The target was beta-hydroxyacyl-ACP dehydratase from Buchnera aphidicola.

Target sequence: MENFVTKNKKNIIKNDVLSLLPHKYPFIFIDKIIYCNNKNYIQTLKNVSLNDLFMHSHFVNNPIFPGVHILEVMSQSAYILLKKILLCDSTIFFPLVKIQNAIFKRCVYPGDQMIINTFLKFQRHGLFSFQSIVLIKSKVIAKALIFLMHKN

Starting nanobody, numbered sequentially along the chain: EVQLVESGGGLVRAGGSLRLSCAASLRTDEILEMNFGWFRQDPGKEREFVAAIIRVVGDTSYPDSVKGRFTISKDNARNAVYLQMNNLKPEDTAVYYCAVGALWRKYSLNYDYWGQGTQVTVSS

The two are predicted to dock like this:
């Protein structure tokens, strides 16, 4: 029998986000996968904390989650979806190669919960395009097209 | 702000059918990105999950108590969501509520806006 400590150690380390993203702390922004149909859609979650990277300096006395970090949240969500769609070898890597039509409609503050809806739009010859839309309390705060590419 | 109006409730005999409608008062790009749910409630009890749909992709969810009898659907052109209820039973009698929210879950806490409800009564 596997001992209880070994099983609990595996369960503590195992996290679908951690196993699917190539990023390491502190650049992993996605907190949780809420839903994925393993076909063309994922919903992920990011809780925004005052202790998140750069919140003390962006901006002094007015902490706002940076717009470029919102794009990174979108990109990490798309990456997770792609890994679930392809069921590919963990050594295969999909760098972000393009962001298109980024719109930021509302600021994001500490205490906000971002819900990130990301769906696959098309794929061809190793290029994958995703529409990503971020909501807070059912209001759209940002959207963009995210392009990931297969690298051998 | 989103306002939800349910319609289509009423009295029906056991084995019958009803179609509930939920219309949103605002047509915005935001409503297309949200999830719709149907819940029902007996007096003095918590709201029970009945059906949900991810509007953008059409994925659905049902509890075992209604699976195969109830169908949620969407009409993006009318900004509406429907609940087709077939083979109705007396235990389906309740006030039915439409809800909308961004988070995909079966729990009522995941929904930000609620309709006023429509009564469904199923007689023996």
């Amino acid at each position: 029998m596997e001992n209880f400590v070994t099983k609990n150690k595996k369960n503590i380390i195992k996290n679908d986000v951690l196993s699917l993203l190539p990023h390491k702390y502190p650049f992993i922004f996605i907190d949780k996968i809420i839903y994925c149909n393993n076909k063309n859609y994922i919903q992920t979650l990011k809780n925004v904390s005052l202790n998140d990277l750069f919140m003390h300096s962006h901006f002094v006395n007015n902490p706002i989650f940076p717009g470029v970090h919102i794009l990174e949240v979108m990109s990490q969500s798309a990456y997770i979806l792609l890994k679930k769609i392809l069921l590919c070898d963990s050594t295969i890597f999909f760098p972000l190669v393009k962001i298109q039509n980024a719109i930021f409609k509302r600021c994001v503050y500490p205490g906000d919960q971002m819900i990130i809806n990301t769906f696959l739009k098309f794929q061809r010859h190793g290029l994958f395009s995703f529409q990503s839309i971020v909501l807070i309390k059912s209001k759209v705060i940002a959207k963009a097209l995210i392009f990931l590419m297969h690298k051998n | 702000e989103v306002q939800l109006v349910e319609s289509g409730g009423g009295l029906v005999r056991a084995g019958g059918s009803l179609r509930l409608s939920c219309a949103a008062s605002l047509r915005t790009d935001e409503i297309l990105e949200m999830n719709f749910g149907w819940f029902r409630q007996d007096p003095g009890k918590e709201r029970e999950f009945v059906a949900a749909i991810i509007r953008v992709v059409g994925d659905t969810s049902y509890p075992d108590s209604v699976k195969g009898r109830f169908t949620i659907s969407k009409d993006n052109a009318r900004n509406a969501v429907y609940l087709q209820m077939n083979n109705l039973k007396p235990e389906d009698t309740a006030v039915y509520y439409c809800a909308v929210g961004a988070l995909w879950r079966k729990y009522s806490l995941n929904y930000d806006y609620w309709g006023q409800g429509t009564q469904v009564t199923v007689s023996s």

All structures and binding effects described here came from computation, not from measurement.

## Candidate 1: E33M

Relative to the starting nanobody, E33M was predicted to leave the association with the target about the same. Glu33, in CDR1, lay against the target's Ile133 and Leu135 and formed a backbone hydrogen bond to Asn117. Methionine kept the nonpolar contacts and reached the target's Phe119, but the hydrogen bond disappeared. Gain and loss may have cancelled, and the starting design remained the parent sequence.

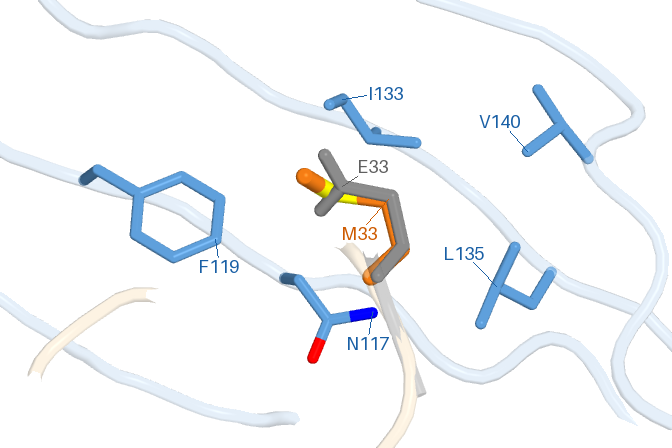
E33M, with the old side chain in gray, the new one in orange, and target residues including Asn117, Phe119, Ile133 and Leu135 in blue. The close-ups each come from a single predicted structure, whose polar contacts are dashed; a bond that most other predictions lack is treated as absent in the text.

## Candidate 2: D59Y, A102T and L103N

The variant carrying D59Y, A102T and L103N looked, in the model, like a far worse binder than the parent sequence. Asp59 in CDR2 had hydrogen-bonded to the target's Tyr35 and Asn37. In CDR3, Ala102 had touched the target's Leu135 and made backbone hydrogen bonds to Gln43 and Ser138, while Leu103 had rested on Ile34. The variant could not be placed reliably on the target, so its contacts were unknown and no single substitution could be blamed.

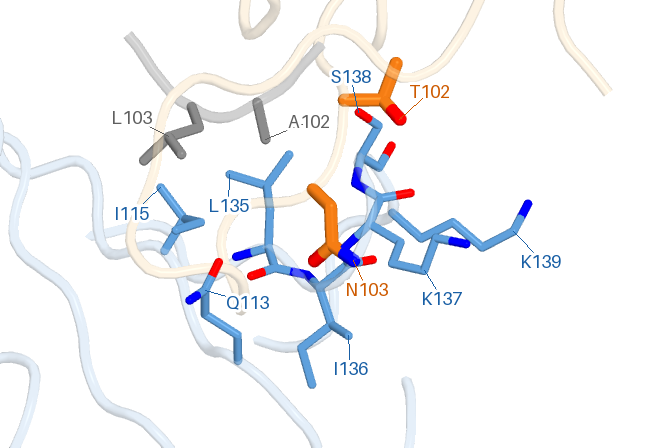
A102T and L103N, laid onto the earlier design's pose, near target residues including Ile115, Leu135 and Ser138.

## Candidate 3: I54A, D59N and D112L

When introduced together, I54A, D59N and D112L severely impaired predicted binding. Ile54 in CDR2 had leaned on the target's Tyr35 and Tyr41, and alanine offered much less surface to those rings. The other substitutions removed the carboxylates of Asp59 and of CDR3's Asp112, which had hydrogen-bonded to the target's Ser138. Again no dependable pose emerged, perhaps because several supports were disturbed at once.

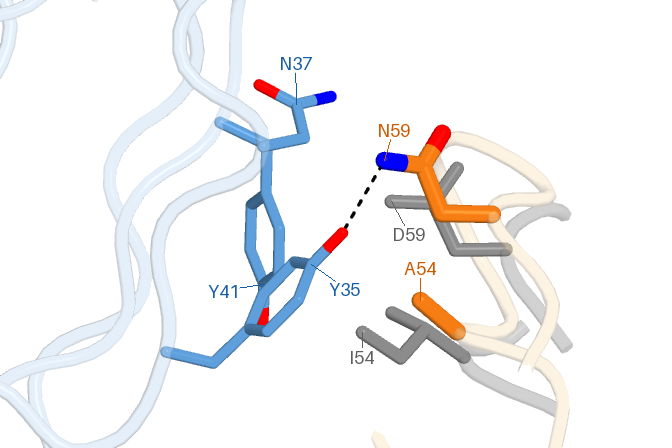
D59N and I54A beside the target's Tyr35, Asn37 and Tyr41.

## Candidate 4: D29E

D29E was likely an improvement, according to the prediction. Asp29 in CDR1 had formed a salt bridge with the target's Lys143. Glutamate paired instead with the target's Lys105, in a loop, and also lay against Val140, although the binder's Ala102 lost contact with Leu135. The extra methylene plausibly gave the acid more reach and some nonpolar surface. This candidate became the parent sequence.

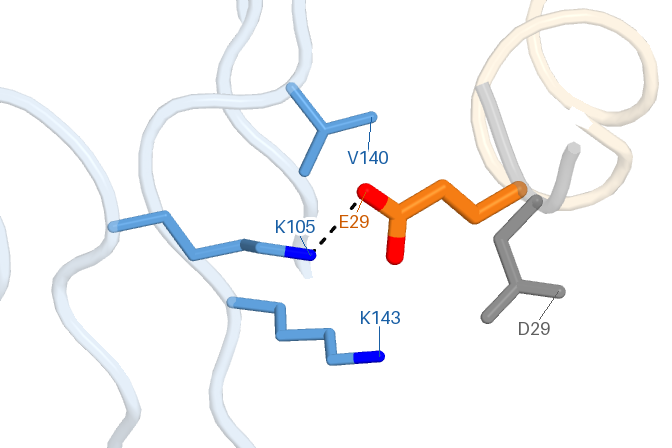
D29E among the target's Lys105, Val140 and Lys143.

## Candidate 5: E33Q

Relative to the parent sequence, E33Q strengthened the modelled association. In this background Glu33 hydrogen-bonded to the target's Asn117, including through the backbone, and touched Ile133 and Leu135. Glutamine preserved all of this, and the binder's Val56 gained contact with the target's Phe119.

The unchanged local contacts did not explain the gain, but a neutral amide may be cheaper than a carboxylate to bury beside hydrophobic residues. Methionine had also removed the charge, without benefit, but had given up the bond to Asn117. E33Q was carried forward.

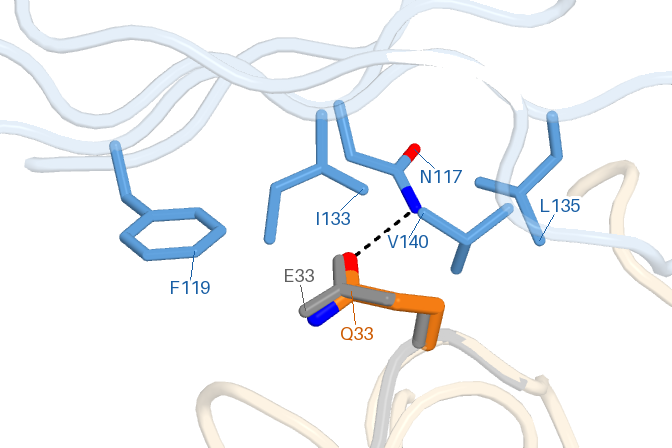
E33Q against the target's Asn117, Phe119, Ile133, Leu135 and Val140.

## Candidate 6: I31F, W104F and Y107R

The I31F, W104F and Y107R variant looked like a much poorer binder than the parent sequence in the prediction. Neither position 31 in CDR1 nor position 107 in CDR3 had a stable target contact, before or after. Phe104, in CDR3, retained tryptophan's contact with the target's Tyr35 and its backbone hydrogen bond to Gln43.

Elsewhere, the binder's Val56 left the target's Tyr41, and its Arg105 came near the like-charged Lys32. Those shifts and the smaller ring may have contributed, but the cause could not be isolated.

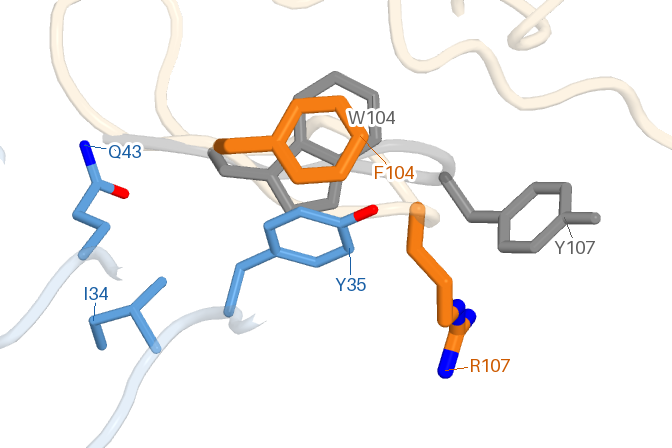
W104F and Y107R, shown with the target's Ile34, Tyr35 and Gln43.

## Candidate 7: D59S

When introduced alone, D59S impaired predicted binding. Aspartate had hydrogen-bonded to the target's Tyr35 and Asn37, whereas serine only grazed Tyr35. The binder's Gln33 also lost its backbone bond to Asn117. Serine's hydroxyl was probably too short to stand in for the carboxylate, and Asp59 was retained.

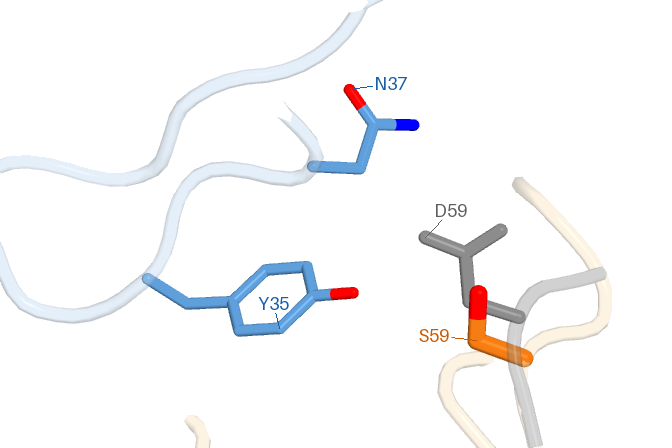
D59S next to the target's Tyr35 and Asn37.

## Candidate 8: Y113W

Y113W was likely a wash in terms of computed binding. Tyr113, at the end of CDR3, only brushed the target's Ser138, and tryptophan made fuller contact. A small polar loop residue presumably had little to offer a larger ring. The parent sequence was unchanged.

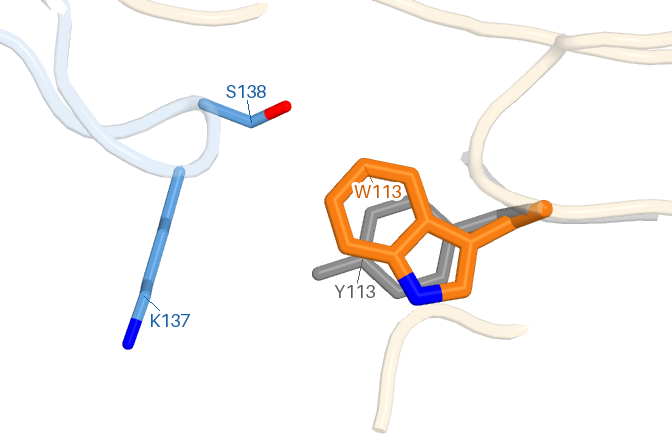
Y113W near the target's Lys137 and Ser138.

## Candidate 9: I31F, R55M and L103R

Relative to the parent sequence, I31F, R55M and L103R together strengthened the predicted association. Position 31 and CDR2 position 55 made no lasting target contact in either form. Leu103 had covered the target's Ile34 and Ile115, and arginine kept these while extending to Leu45, despite bringing its charge near Lys32. The binder's Val56 gained contact with Asn117 and Ala102 regained Leu135, while Asp59 lost its bond to Asn37.

Arginine's long aliphatic stem may have suited these hydrophobic strand residues, but credit belonged to the set. The result also suggested that I31F alone had not caused the loss in candidate 6. All three substitutions entered the parent sequence.

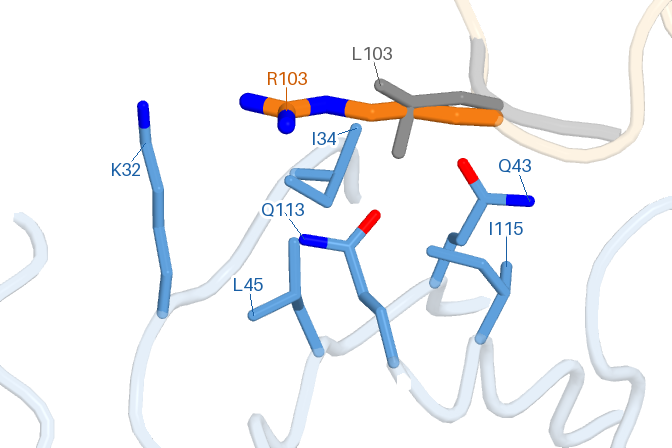
L103R among target residues including Lys32, Ile34, Leu45 and Ile115.

## Candidate 10: W104D

The W104D variant looked like a far worse binder than the parent sequence when modelled. Tryptophan's contact with the target's Tyr35 and its backbone bond to Gln43 both vanished, and aspartate merely skimmed Ile34 and Gln43. The binder's Arg105 now met Tyr35, but Val56 lost Asn117 and Arg103 lost Leu45. The large indole appeared to be an anchor that a small charged group could not replace.

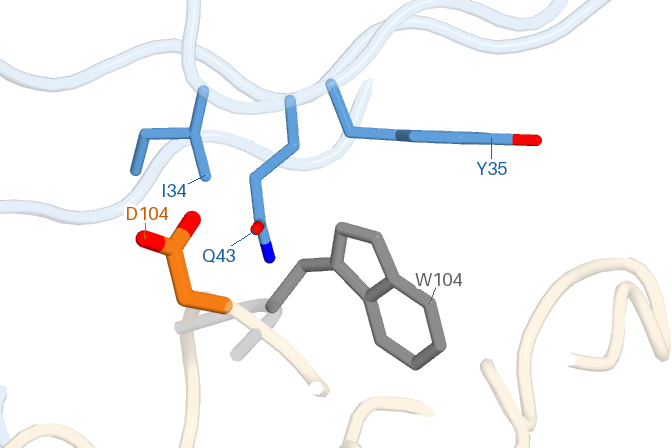
W104D beside the target's Ile34, Tyr35 and Gln43.

## Candidate 11: L26F

When introduced into the parent sequence, L26F had no clear effect on predicted binding. Leucine and phenylalanine at this CDR1 position both had only glancing contact with the target's Ser138. The binder's Asp59 recovered its bond to Asn37, while Ala102 and Arg103 lost Leu135 and Leu45, respectively. The ring found no new partner and was not kept.

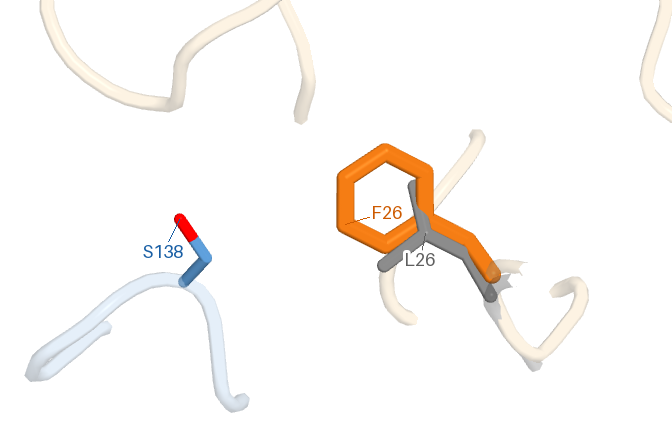
L26F near the target's Ser138.

## Candidate 12: Y113A

Y113A was likely neutral for modelled binding. Alanine gave up tyrosine's faint contacts with the target's Lys137 and Ser138, and the binder's Asp59 bonded to Asn37. Since neither enlarging nor truncating this side chain mattered much, position 113 appeared peripheral. Tyrosine stayed.

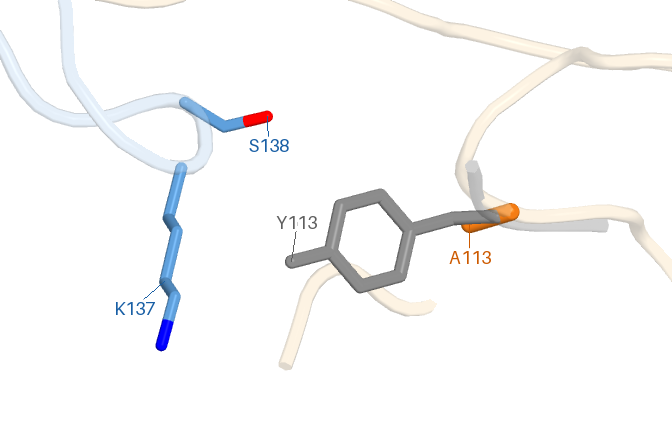
Y113A near the target's Lys137 and Ser138.

## Candidate 13: I54L, A102N and R103P

Relative to the parent sequence, I54L, A102N and R103P greatly weakened the computed association. Leu54 kept isoleucine's contacts with the target's Tyr35 and Tyr41. Asn102 still touched Ile115, but lost Leu135 and replaced alanine's backbone bond to Gln43 with a different hydrogen bond to that residue. Pro103 held Ile34 and Ile115 but not Leu45, and Val56 lost Asn117.

Proline restricts the backbone and lacks an amide hydrogen, so it may have distorted this stretch of CDR3, although it was not tested alone. Moving the positive charge away from Lys32 did not rescue the combination.

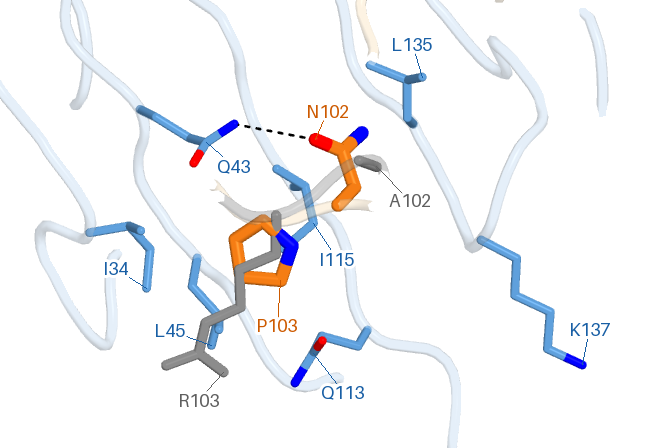
R103P and A102N with target residues including Ile34, Gln43, Leu45, Ile115 and Leu135.

## Candidate 14: L26V, N35D and Y113L

The L26V, N35D and Y113L variant was predicted to be a much worse binder than the parent sequence. Val26 and Leu113 lost their predecessors' marginal contacts with the target loop around Ser138. In CDR1, Asp35 hydrogen-bonded to the target's Gln43, which asparagine had hardly reached.

However, the pose shifted: Ala102 lost its own backbone bond to Gln43 and its contact with Leu135, and Val56 lost Asn117. Asp35 may have competed with CDR3 for Gln43, though the other substitutions could also have contributed.

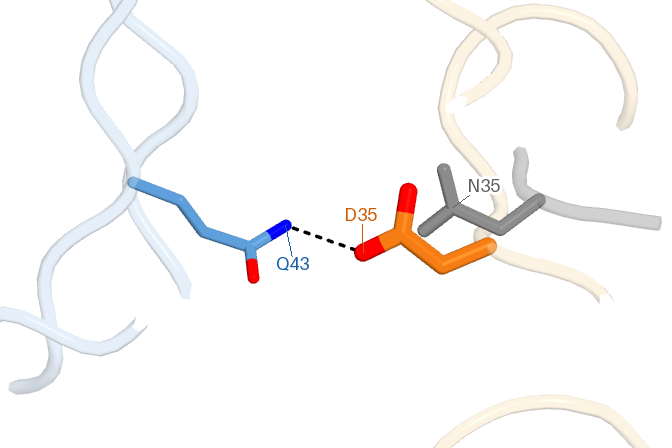
N35D beside the target's Gln43.

## Candidate 15: A102T

When introduced alone, A102T left predicted binding about the same. Threonine kept the backbone bond to the target's Gln43 and exchanged alanine's contacts with Ile115 and Leu135 for Ser138. The binder's Asp59 switched its hydrogen bond from Tyr35 to Asn37, Val57 lost Phe119, and Arg103 lost Leu45. The preserved backbone bond may explain the tolerance, which made A102T an unlikely sole cause of the loss in candidate 2. Alanine was retained.

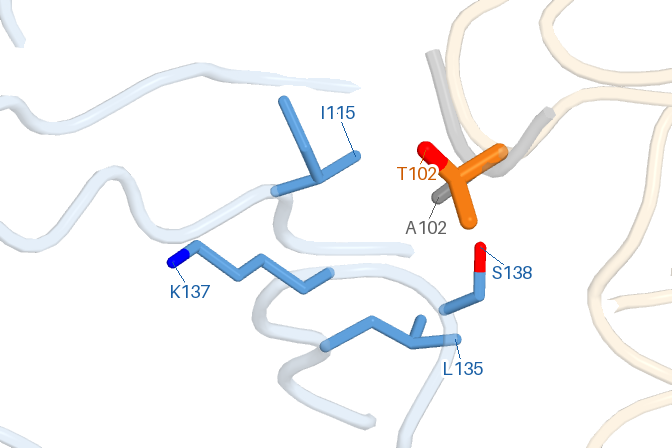
A102T among the target's Ile115, Leu135, Lys137 and Ser138.

## Candidate 16: L26K

L26K was likely a setback for predicted binding. Lysine lost leucine's slight contact with the target's Ser138, and the binder's Val56 left Asn117. Yet Asp59 gained a hydrogen bond to Asn37, and Ala102 and Asp112 both engaged Ser138, so the contacts gave no clear explanation. Added positive charge may have been unwelcome near a lysine-rich target surface, or CDR1 may have needed a hydrophobic residue here for its shape. Leucine stayed.

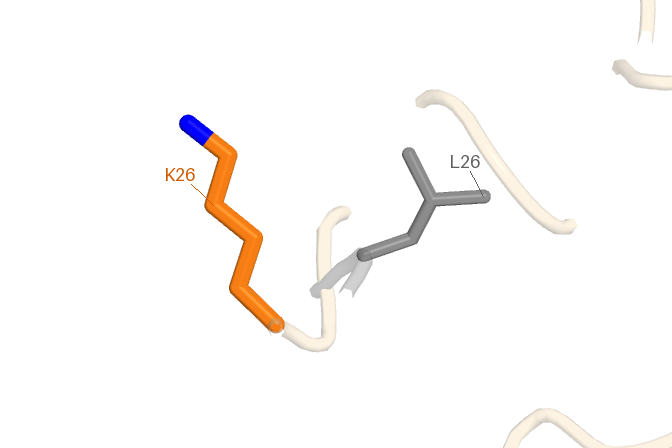
L26K, with the old binder laid onto the new pose and no target residue close enough to be drawn.

## Candidate 17: E30D

Relative to the parent sequence, E30D did not appreciably alter the predicted association. Like glutamate, aspartate at this CDR1 position touched the target's Lys139 and hydrogen-bonded to the backbone of Val140, but it no longer packed against Val140. The binder's Asp59 regained Asn37, while Ala102 lost Leu135 and Arg103 lost Leu45. Either acid apparently supplied the useful hydrogen bond, and Glu30 was kept.

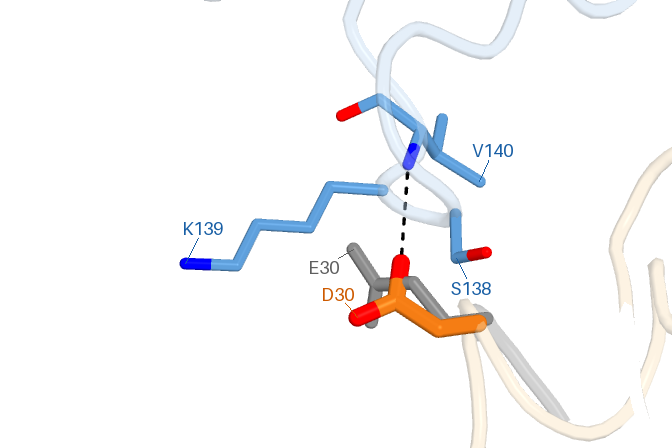
E30D beside the target's Ser138, Lys139 and Val140.

## The resulting design

The best design was candidate 9, which carried D29E, I31F, E33Q, R55M and L103R. It was predicted to bind far better than the starting nanobody, and its interface was modelled with confidence.

Final sequence: EVQLVESGGGLVRAGGSLRLSCAASLRTEEFLQMNFGWFRQDPGKEREFVAAIIMVVGDTSYPDSVKGRFTISKDNARNAVYLQMNNLKPEDTAVYYCAVGARWRKYSLNYDYWGQGTQVTVSS

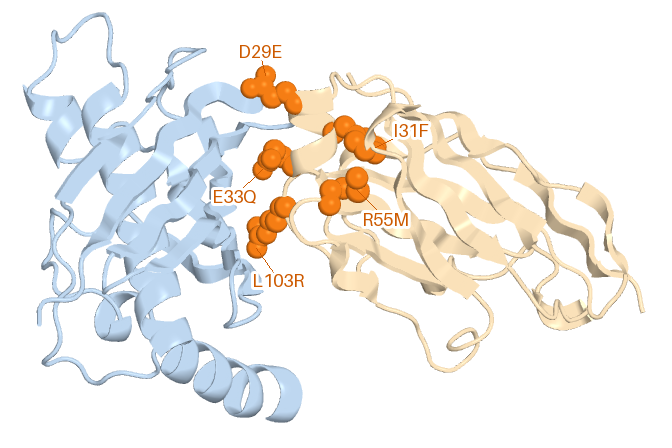
The whole final complex, with the target in pale blue, the binder in pale orange and the side chains that differ from the start as orange spheres.

## What the predictions favored

In CDR1, the predictions favored a long acid at position 29, which in the final model bridged to the target's Lys105 and Lys143. Either acid served at position 30, facing the Val140 backbone. Position 33 did best with a neutral amide that could bond to Asn117 while lying against Ile133 and Leu135.

In CDR2, the favored design set the branched hydrophobic side chains of Ile54, Val56 and Val57 against the aromatic patch of Tyr35, Tyr41 and Phe119, with Asp59 hydrogen-bonded to Tyr35. In CDR3, it had a small residue at 102, a long side chain at 103 across Ile34, Leu45 and Ile115, and tryptophan at 104 against Tyr35. The backbones of residues 102 and 104 bonded to the target's Gln43. Position 113 tolerated both large and small side chains.

The predictions disfavored aspartate in place of Trp104, serine in place of Asp59 and lysine at position 26. Combinations that disturbed the backbone bonds to Gln43 or altered several interface supports at once also fared poorly, even when they created a new hydrogen bond.